# Notebook: nanobody variants against a bacterial phosphotransferase

The target is phosphoenolpyruvate--glycerone phosphotransferase from Caldanaerobius, and the binder is a nanobody.

Target sequence: MVNIVLVSHSKKMAEGLQDLLYDMVKDSVRVVAVGGLEGDSLGTDAGRILNAIEEVYTDDGVVVITDLGSAVVSAQMAINMIEDEKKRNNVRIADCPFLEGAVAAVLEASIRGKIEDVLNAAQQARDYGKIV

Starting binder sequence: QVQLVESGGGLVQPGGRLRLSCAASGFTSGIQMVQWYRQSPGTERELVAAIMIGSGSSDYGDSVKGRFTISRDNAKTTVYLEMNSLKPEDTATYYCSAYEGVERYWGRGTQVTVSS

Predicted complex (target, then binder):
């Protein structure tokens, strides 16, 4: 099962999305929220991201989804800190909107999608409109 | 309002086949996943099949794997369940369910009866 790590500058934002995704798929996909610094300070921390990746890692892989482009830097730093090359290559950052991408990713993962399928689903969320 | 309308249910003999349809309308951003569930009297709803509308990726319950096929039309507004090699155990009300974002919608169901 591909698992999801949510990275946001805001702890509350990441946890809110985690709650929303849990309501959708329950325990079928593990979703871990990472965000903020000490207390309620805004920011991202590569060490915390790495810990979250390690917590949910399986050989099916992990998809990391970020709120803003600056969080990608921290996520990539966390991935680069993974010593095991096989594991490092199985952790991928999706280039997608935070909310819409995470919804699409978790749905694809919930039907046992492979990491490339989960990444593609997340990235395709760029095309979702909200006004019909 | 999102609406899901199932059709194609009926009475068939064991070994027969049916094709169920689920037509979706009233969505705003588009349906992302469609699932088929079934329920026999006195049991809980059982997931039969699921399809991601965008990618076409699909998955099946163990009891129907190899016999049922889920698919979608090119317009991505109708999802089909092709049911082959039907058994009496497949007798149930079949429900279509869909996700639009985080919102989940249900159809009213269609009856499938497999009996000699």
């Amino acid at each position: 099962m591909v698992n999801i790590v949510l990275v946001s500058h805001s702890k509350k934002m990441a946890e809110g999305l985690q709650d929303l995704l849990y309501d959708m798929v329950k325990d079928s996909v593990r979703v871990v929220a990472v965000g903020g610094l000490e207390g309620d300070s805004l920011g991202t921390d590569a060490g915390r991201i790495l810990n979250a990746i390690e917590e949910v890692y399986t050989d099916d892989g992990v998809v990391v989804i970020t709120d803003l482009g600056s969080a990608v830097v921290s996520a990539q730093m966390a991935i680069n800190m993974i010593e095991d090359e096989k594991k490092r290559n199985n952790v991928r950052i999706a280039d997608c909107p935070f909310l819409e991408g995470a919804v699409a990713a978790v749905l694809e993962a919930s039907i046992r999608g492979k990491i490339e399928d989960v990444l593609n689903a997340a990235q395709q969320a760029r095309d979702y409109g909200k006004i019909v | 309002q999102v609406q899901l309308v199932e059709s194609g249910g009926g009475l068939v003999q064991p070994g027969g086949r049916l094709r169920l349809s689920c037509a979706a309308s009233g969505f705003t951003s588009g349906i992302q996943m469609v699932q088929w569930y079934r329920q026999s009297p006195g049991t809980e709803r059982e997931l039969v099949a699921a399809i991601m509308i965008g990618s076409g990726s699909s998955d099946y319950g163990d009891s129907v794997k190899g016999r049922f096929t889920i698919s979608r039309d090119n317009a991505k507004t109708t999802v089909y369940l092709e049911m082959n090699s039907l058994k009496p155990e497949d007798t149930a009300t079949y429900y279509c369910s869909a996700y639009e974002g985080v919102e989940r919608y249900w159809g009213r169901g269609t009856q499938v009866t497999v009996s000699s």

The structures are computed, and the changes in binding are likewise a model's estimates from scoring predicted interfaces, not measurements. Residues are numbered sequentially along each chain shown.

1. If the binder is given G101->D and V102->I, it will likely bind the target no differently. Both mutations sit in CDR3. In the current lead, the starting design, V102 makes hydrophobic contact with the target's L20 and M24, and I102 keeps both. Position 101 lies at the edge of the target's M24 and V103 and gains nothing firm from its new acid. Elsewhere, the binder's T28 loses its contact with the target's V132, and S55 loses its hydrogen bond to E108. Isoleucine is only slightly larger than valine and equally greasy, which probably explains why the main contact survives. The current lead stays as it was.

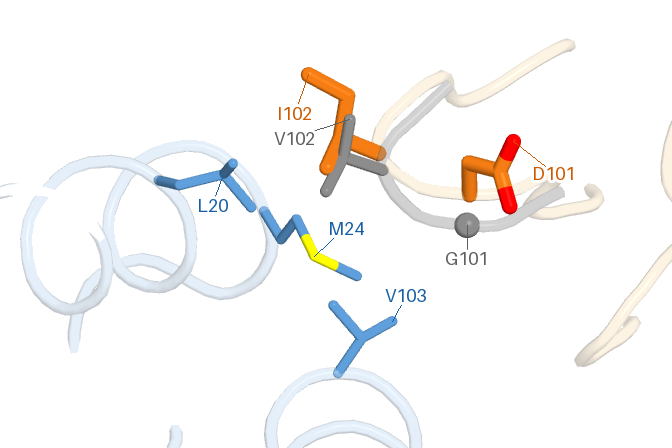
Close-up of V102->I and G101->D, with the target's L20, M24 and V103 drawn. Only one of the repeated predictions is pictured each time, with dashes for its possible hydrogen bonds; a bond that most other predictions lack is treated as absent in the text.

2. According to the structural model, S29->R together with M52->L greatly decreases binding to the target. S29, in CDR1, only grazes the target's Y128 and G129. M52, in CDR2, does much more, lying against L107, E108 and I111 on a target helix. The model cannot settle on a reliable placement for this variant, so no new contacts can be read. Two mutations arrive together here, and this result alone cannot say which one does the damage. The current lead keeps S29 and M52.

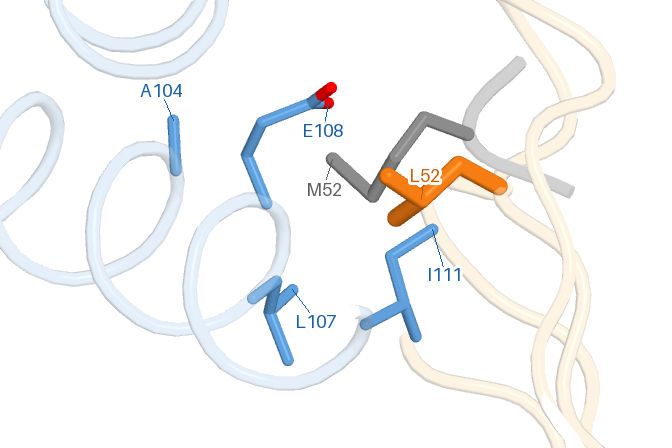
Close-up of M52->L, with the target's A104, L107, E108 and I111 drawn.

3. In the presence of F27->L and S58->M, binding to the target appears unaffected, by the model's estimate. F27, in CDR1, has no lasting contact with the target, and L27 only brushes V132. S58, in CDR2, lies at the margin of I111, and the longer, greasier M58 gets no further. Around them, the binder's D59 gains a salt bridge with the target's R112, while T28 lets go of V132. A gain and a loss may roughly offset each other, though the contacts do not prove it. Neither mutation is carried forward.

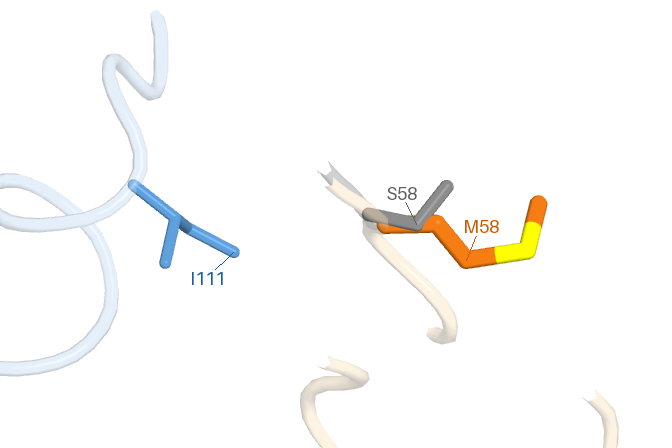
Close-up of S58->M, with the target's I111 drawn.

4. Where M52->A and S57->Y are made, this binder's predicted affinity slips. Both positions are in CDR2 and face the same target helix. M52 covers L107, E108 and I111, and S57 forms a hydrogen bond to E108. The variant has no dependable modelled pose, so the fate of these contacts is unknown. Alanine has far less side chain to offer a greasy surface, and tyrosine is far bulkier than serine; either change could plausibly hurt, and the pair does not separate them. The current lead is still the starting design.

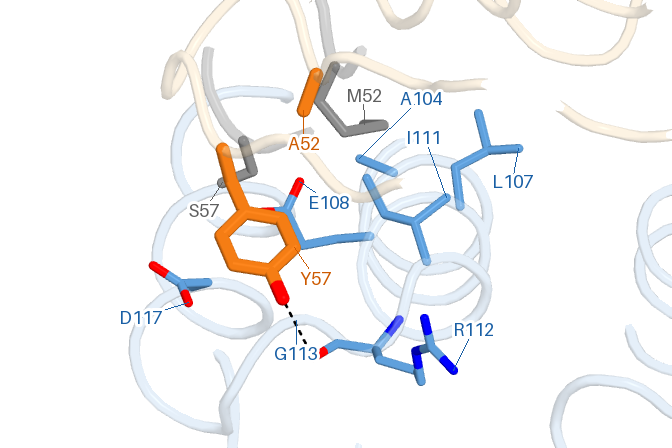
Close-up of S57->Y and M52->A, with the target's A104, L107, E108, I111, R112, G113 and D117 drawn.

5. If the binder is given Y99->K and V102->L, it will likely bind the target worse. In CDR3 of the current lead, the side chain of Y99 hydrogen-bonds to the backbone of the target's M24 and also lies against M24 and L107. V102 sits nearby on L20 and M24. No trustworthy pose emerges for the variant. A plausible reason is that K99 brings a positive charge to a largely hydrophobic patch and gives up the aromatic ring, but V102->L may contribute too. Neither mutation is kept.

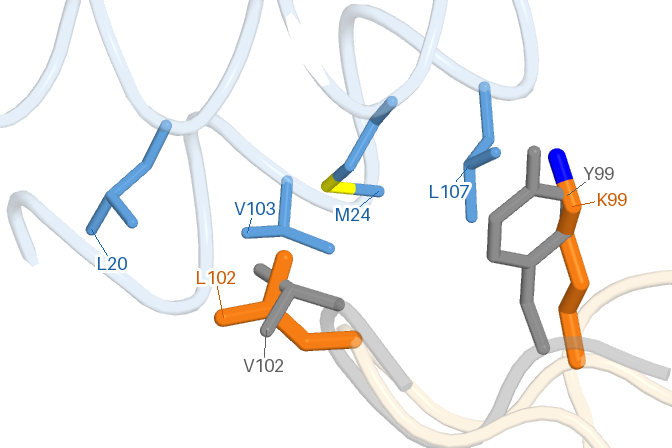
Close-up of V102->L and Y99->K, with the target's L20, M24, V103 and L107 drawn.

6. According to the structural model, S29->D leaves binding to the target unaffected. The CDR1 serine merely skims the target's Y128 and G129, and D29 has no steady contact at all. The rest of the interface shifts: D59 gains a salt bridge with the target's R112, but the binder's K65 now lies close to that same arginine, like charge near like. T28 also loses V132, and S55 loses its hydrogen bond to E108. The favorable and unfavorable changes may cancel. The current lead keeps S29.

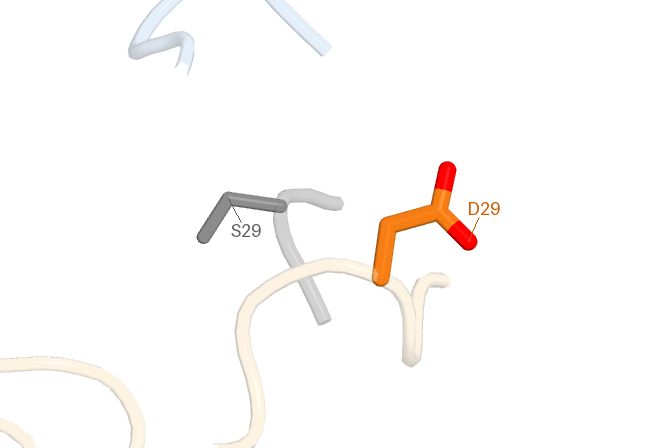
Close-up of S29->D, with the old binder laid onto the new pose; no target residue is close enough to be drawn.

7. In the presence of M52->L alone, binding to the target appears greatly diminished in the model. This is the CDR2 mutation from variant 2, now without S29->R, so it is enough by itself to cause a large predicted loss. M52 touches L107, E108 and I111 in the current lead; with L52 the model finds no pose it can stand behind. Leucine is also hydrophobic, so greasiness alone does not satisfy this position. Methionine's longer, more flexible chain may suit the helix surface better, though without a reliable pose that remains a guess. M52 stays.

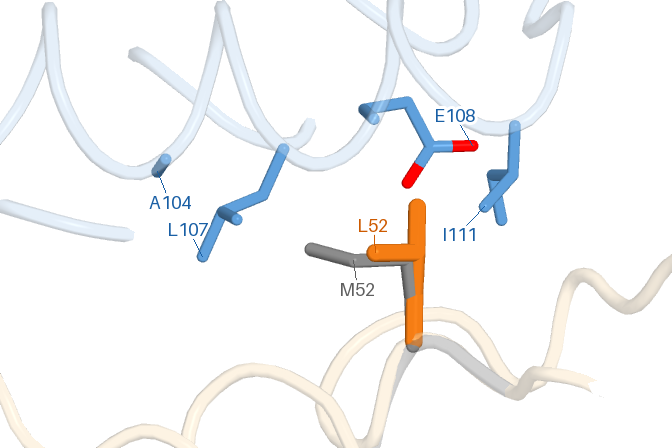
Close-up of M52->L, with the variant laid onto the earlier design's pose and the target's A104, L107, E108 and I111 drawn.

8. Where M33->L is made, this binder's predicted affinity climbs. In CDR1, M33 rests on the target's L107. L33 keeps that contact and adds I111 on the same helix, so one hydrophobic side chain now meets two hydrophobic neighbors. D59 also gains a salt bridge with the target's R112. The branched leucine probably fills this spot better than methionine. The variant becomes the current lead, and L33 is carried forward.

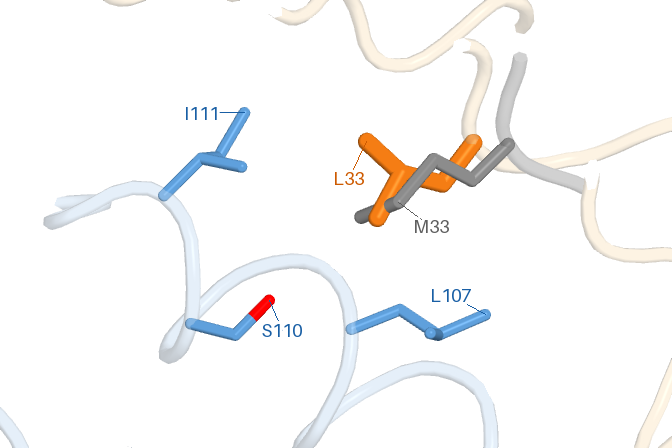
Close-up of M33->L, with the target's L107, S110 and I111 drawn.

9. If the binder is given A50->Y and Y99->W, it will likely bind the target far worse. The small A50, in CDR2, just reaches the target's I111. Y99, in CDR3, holds the M24 backbone through a side-chain hydrogen bond and covers M24 and L107. The model loses a confident placement, so neither new side chain can be judged by its contacts. A large ring at position 50 may crowd the interface, but the pair leaves the blame open. The current lead retains A50 and Y99.

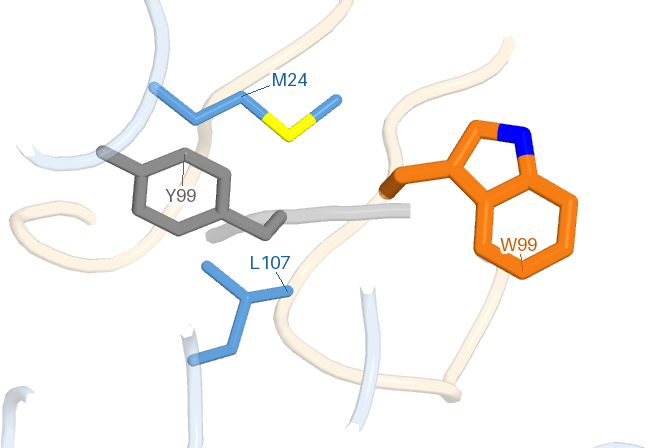
Close-up of Y99->W, with the target's M24 and L107 drawn.

10. According to the structural model, Y99->I decreases binding to the target. This time the CDR3 position is changed alone. I99 still touches L107, but its contact with M24 is gone, and so is the hydrogen bond to the M24 backbone. T28 also loses V132, and S55 loses E108. Isoleucine is hydrophobic but has neither an aromatic ring nor a polar group, which likely explains much of the loss. Y99 remains in the current lead.

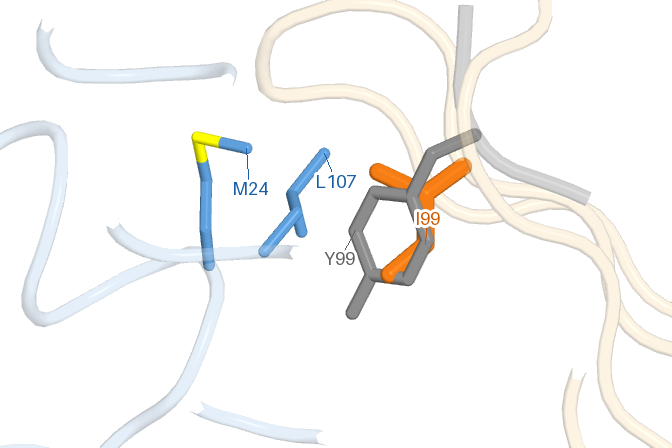
Close-up of Y99->I, with the target's M24 and L107 drawn.

11. In the presence of S57->N and Y99->W, binding to the target appears enhanced, as modelled. In CDR2, S57 has a hydrogen bond to the target's E108; N57 keeps it and also lies against I111. In CDR3, W99 gives up the hydrogen bond to the M24 backbone but still covers M24 and L107. The larger asparagine side chain offers more contact, and tryptophan's broad aromatic surface may make up for the lost polar link. How the gain divides between them is unknown. Both mutations enter the current lead.

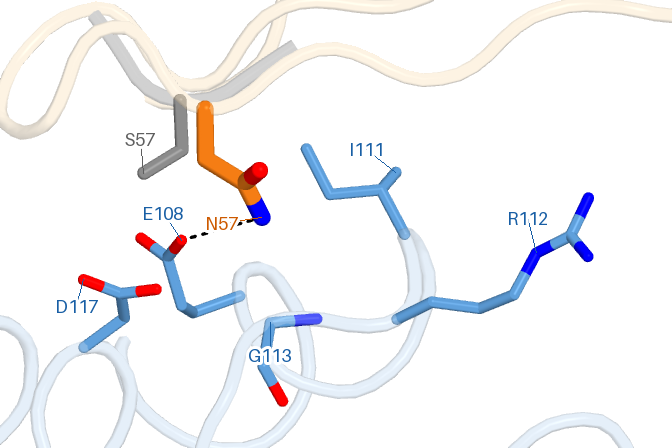
Close-up of S57->N, with the target's E108, I111, R112, G113 and D117 drawn.

12. Where I51->L is made, this binder's predicted affinity is preserved. I51, in CDR2, makes only a marginal contact with the target's I111, and L51 makes no steady one. Elsewhere, the backbone of Y60 gains a hydrogen bond to the target's R112, while T28 drops V132. Swapping one hydrophobic side chain for another of equal size at the fringe probably matters little. The current lead keeps I51.

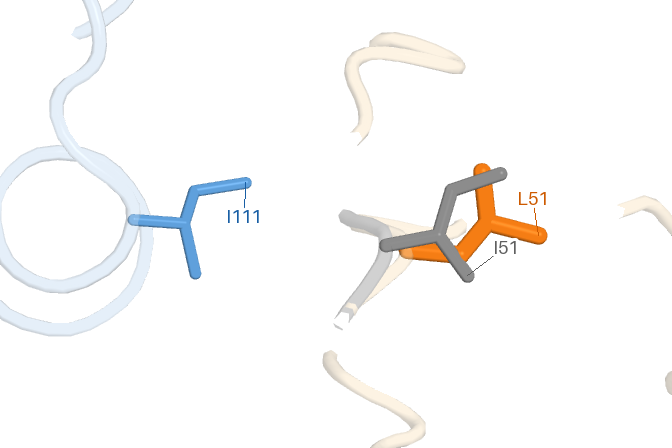
Close-up of I51->L, with the target's I111 drawn.

13. If the binder is given L33->K and N57->W, it will likely bind the target far worse. L33 lies on the target's L107 and I111, while N57 combines a hydrogen bond to E108 with contact on I111. No pose of the variant is reliable enough to show what replaces them. Placing a charged lysine against two greasy residues is a likely cost, and W57 is both bulky and poorly matched to an acidic neighbor. The two effects cannot be told apart. L33 and N57 stay.

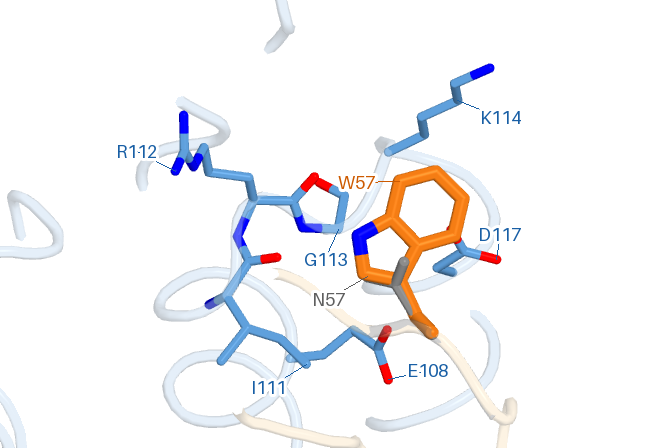
Close-up of N57->W, with the variant laid onto the earlier design's pose and the target's E108, I111, R112, G113, K114 and D117 drawn.

14. According to the structural model, G54->E with N57->R increases binding to the target. Both lie in CDR2. R57 forms salt bridges with the target's E108 and D117, hydrogen-bonds through its side chain to the backbone of E108 and I111, and lies against E108, I111 and D117. E54, by contrast, only skirts Q124, where G54 had no steady contact. Y60 gains a backbone hydrogen bond to R112, and S55 loses its bond to E108. Positive arginine between two acids is the likeliest source of the gain, although E54 is not tested alone. Both mutations join the current lead.

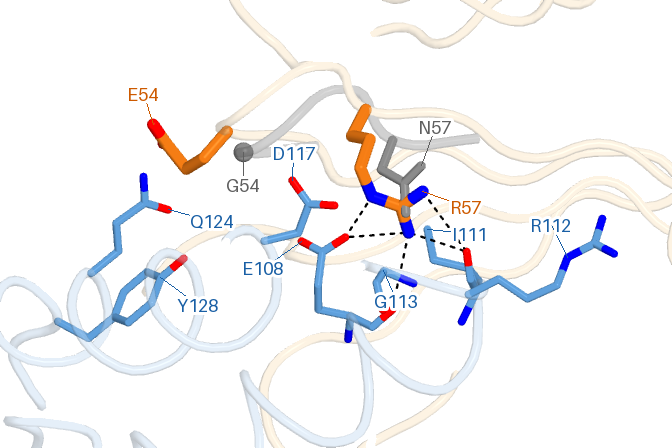
Close-up of N57->R and G54->E, with the target's E108, I111, R112, G113, D117, Q124 and Y128 drawn.

15. In the presence of L33->M and M52->I, binding to the target appears diminished, again by prediction. M33 keeps I111 but loses L107, and I52 keeps E108 and I111 but also loses L107. Two hydrophobic contacts with the same leucine therefore disappear together, a reasonable explanation for the loss, though not one that weighs each mutation. The current lead is unchanged.

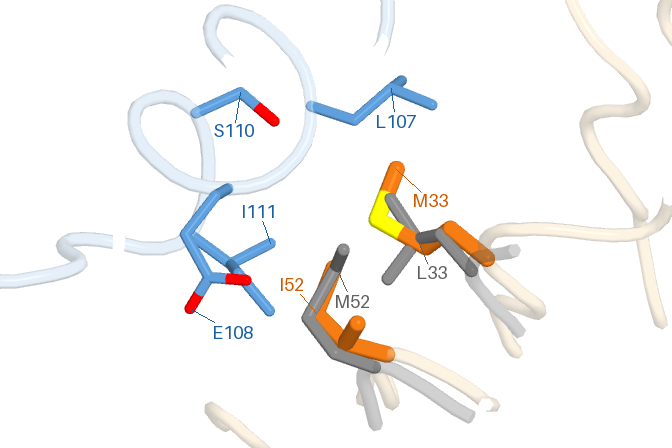
Close-up of M52->I and L33->M, with the target's L107, E108, S110 and I111 drawn.

The overall best is thus the variant from paragraph 14, carrying M33->L, G54->E, S57->R (by way of N57) and Y99->W. Its predicted binding is far better than the starting design's, and the model is confident of its interface.

Final binder sequence: QVQLVESGGGLVQPGGRLRLSCAASGFTSGIQLVQWYRQSPGTERELVAAIMIESGRSDYGDSVKGRFTISRDNAKTTVYLEMNSLKPEDTATYYCSAWEGVERYWGRGTQVTVSS

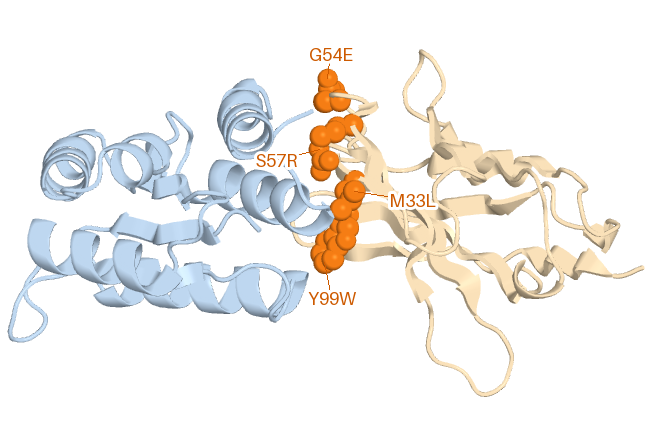
The whole final complex, target pale blue and binder pale orange, with the side chains that differ from the start as orange spheres.

What this target wants, as far as the predictions go, is a binder that covers the greasy face of one helix and answers the charges beside it. L107 and I111 form the hydrophobic center. Position 33 favors leucine, and position 52 favors methionine: leucine there is costly on its own, and alanine and isoleucine appear only in losing pairs. Position 99 favors a broad aromatic that covers M24 and L107; isoleucine alone falls short, and lysine fares badly in a pair. Tryptophan sits in one failed pair and one successful one, so its partner matters. Valine at 102 serves well on L20 and M24, and isoleucine seems tolerated.

At position 57, the predictions favor arginine, which can reach E108 and D117, with asparagine a workable step toward it; bulky aromatics there appear only in losing pairs. D59 suits the target's positive R112. Position 50 is best left small, with some doubt, since tyrosine was tried only alongside W99. Mutations at the fringe, such as 29->D or 51->L, change little. The things to avoid are lysine against the hydrophobic center and the assumption that one greasy side chain can stand in for another.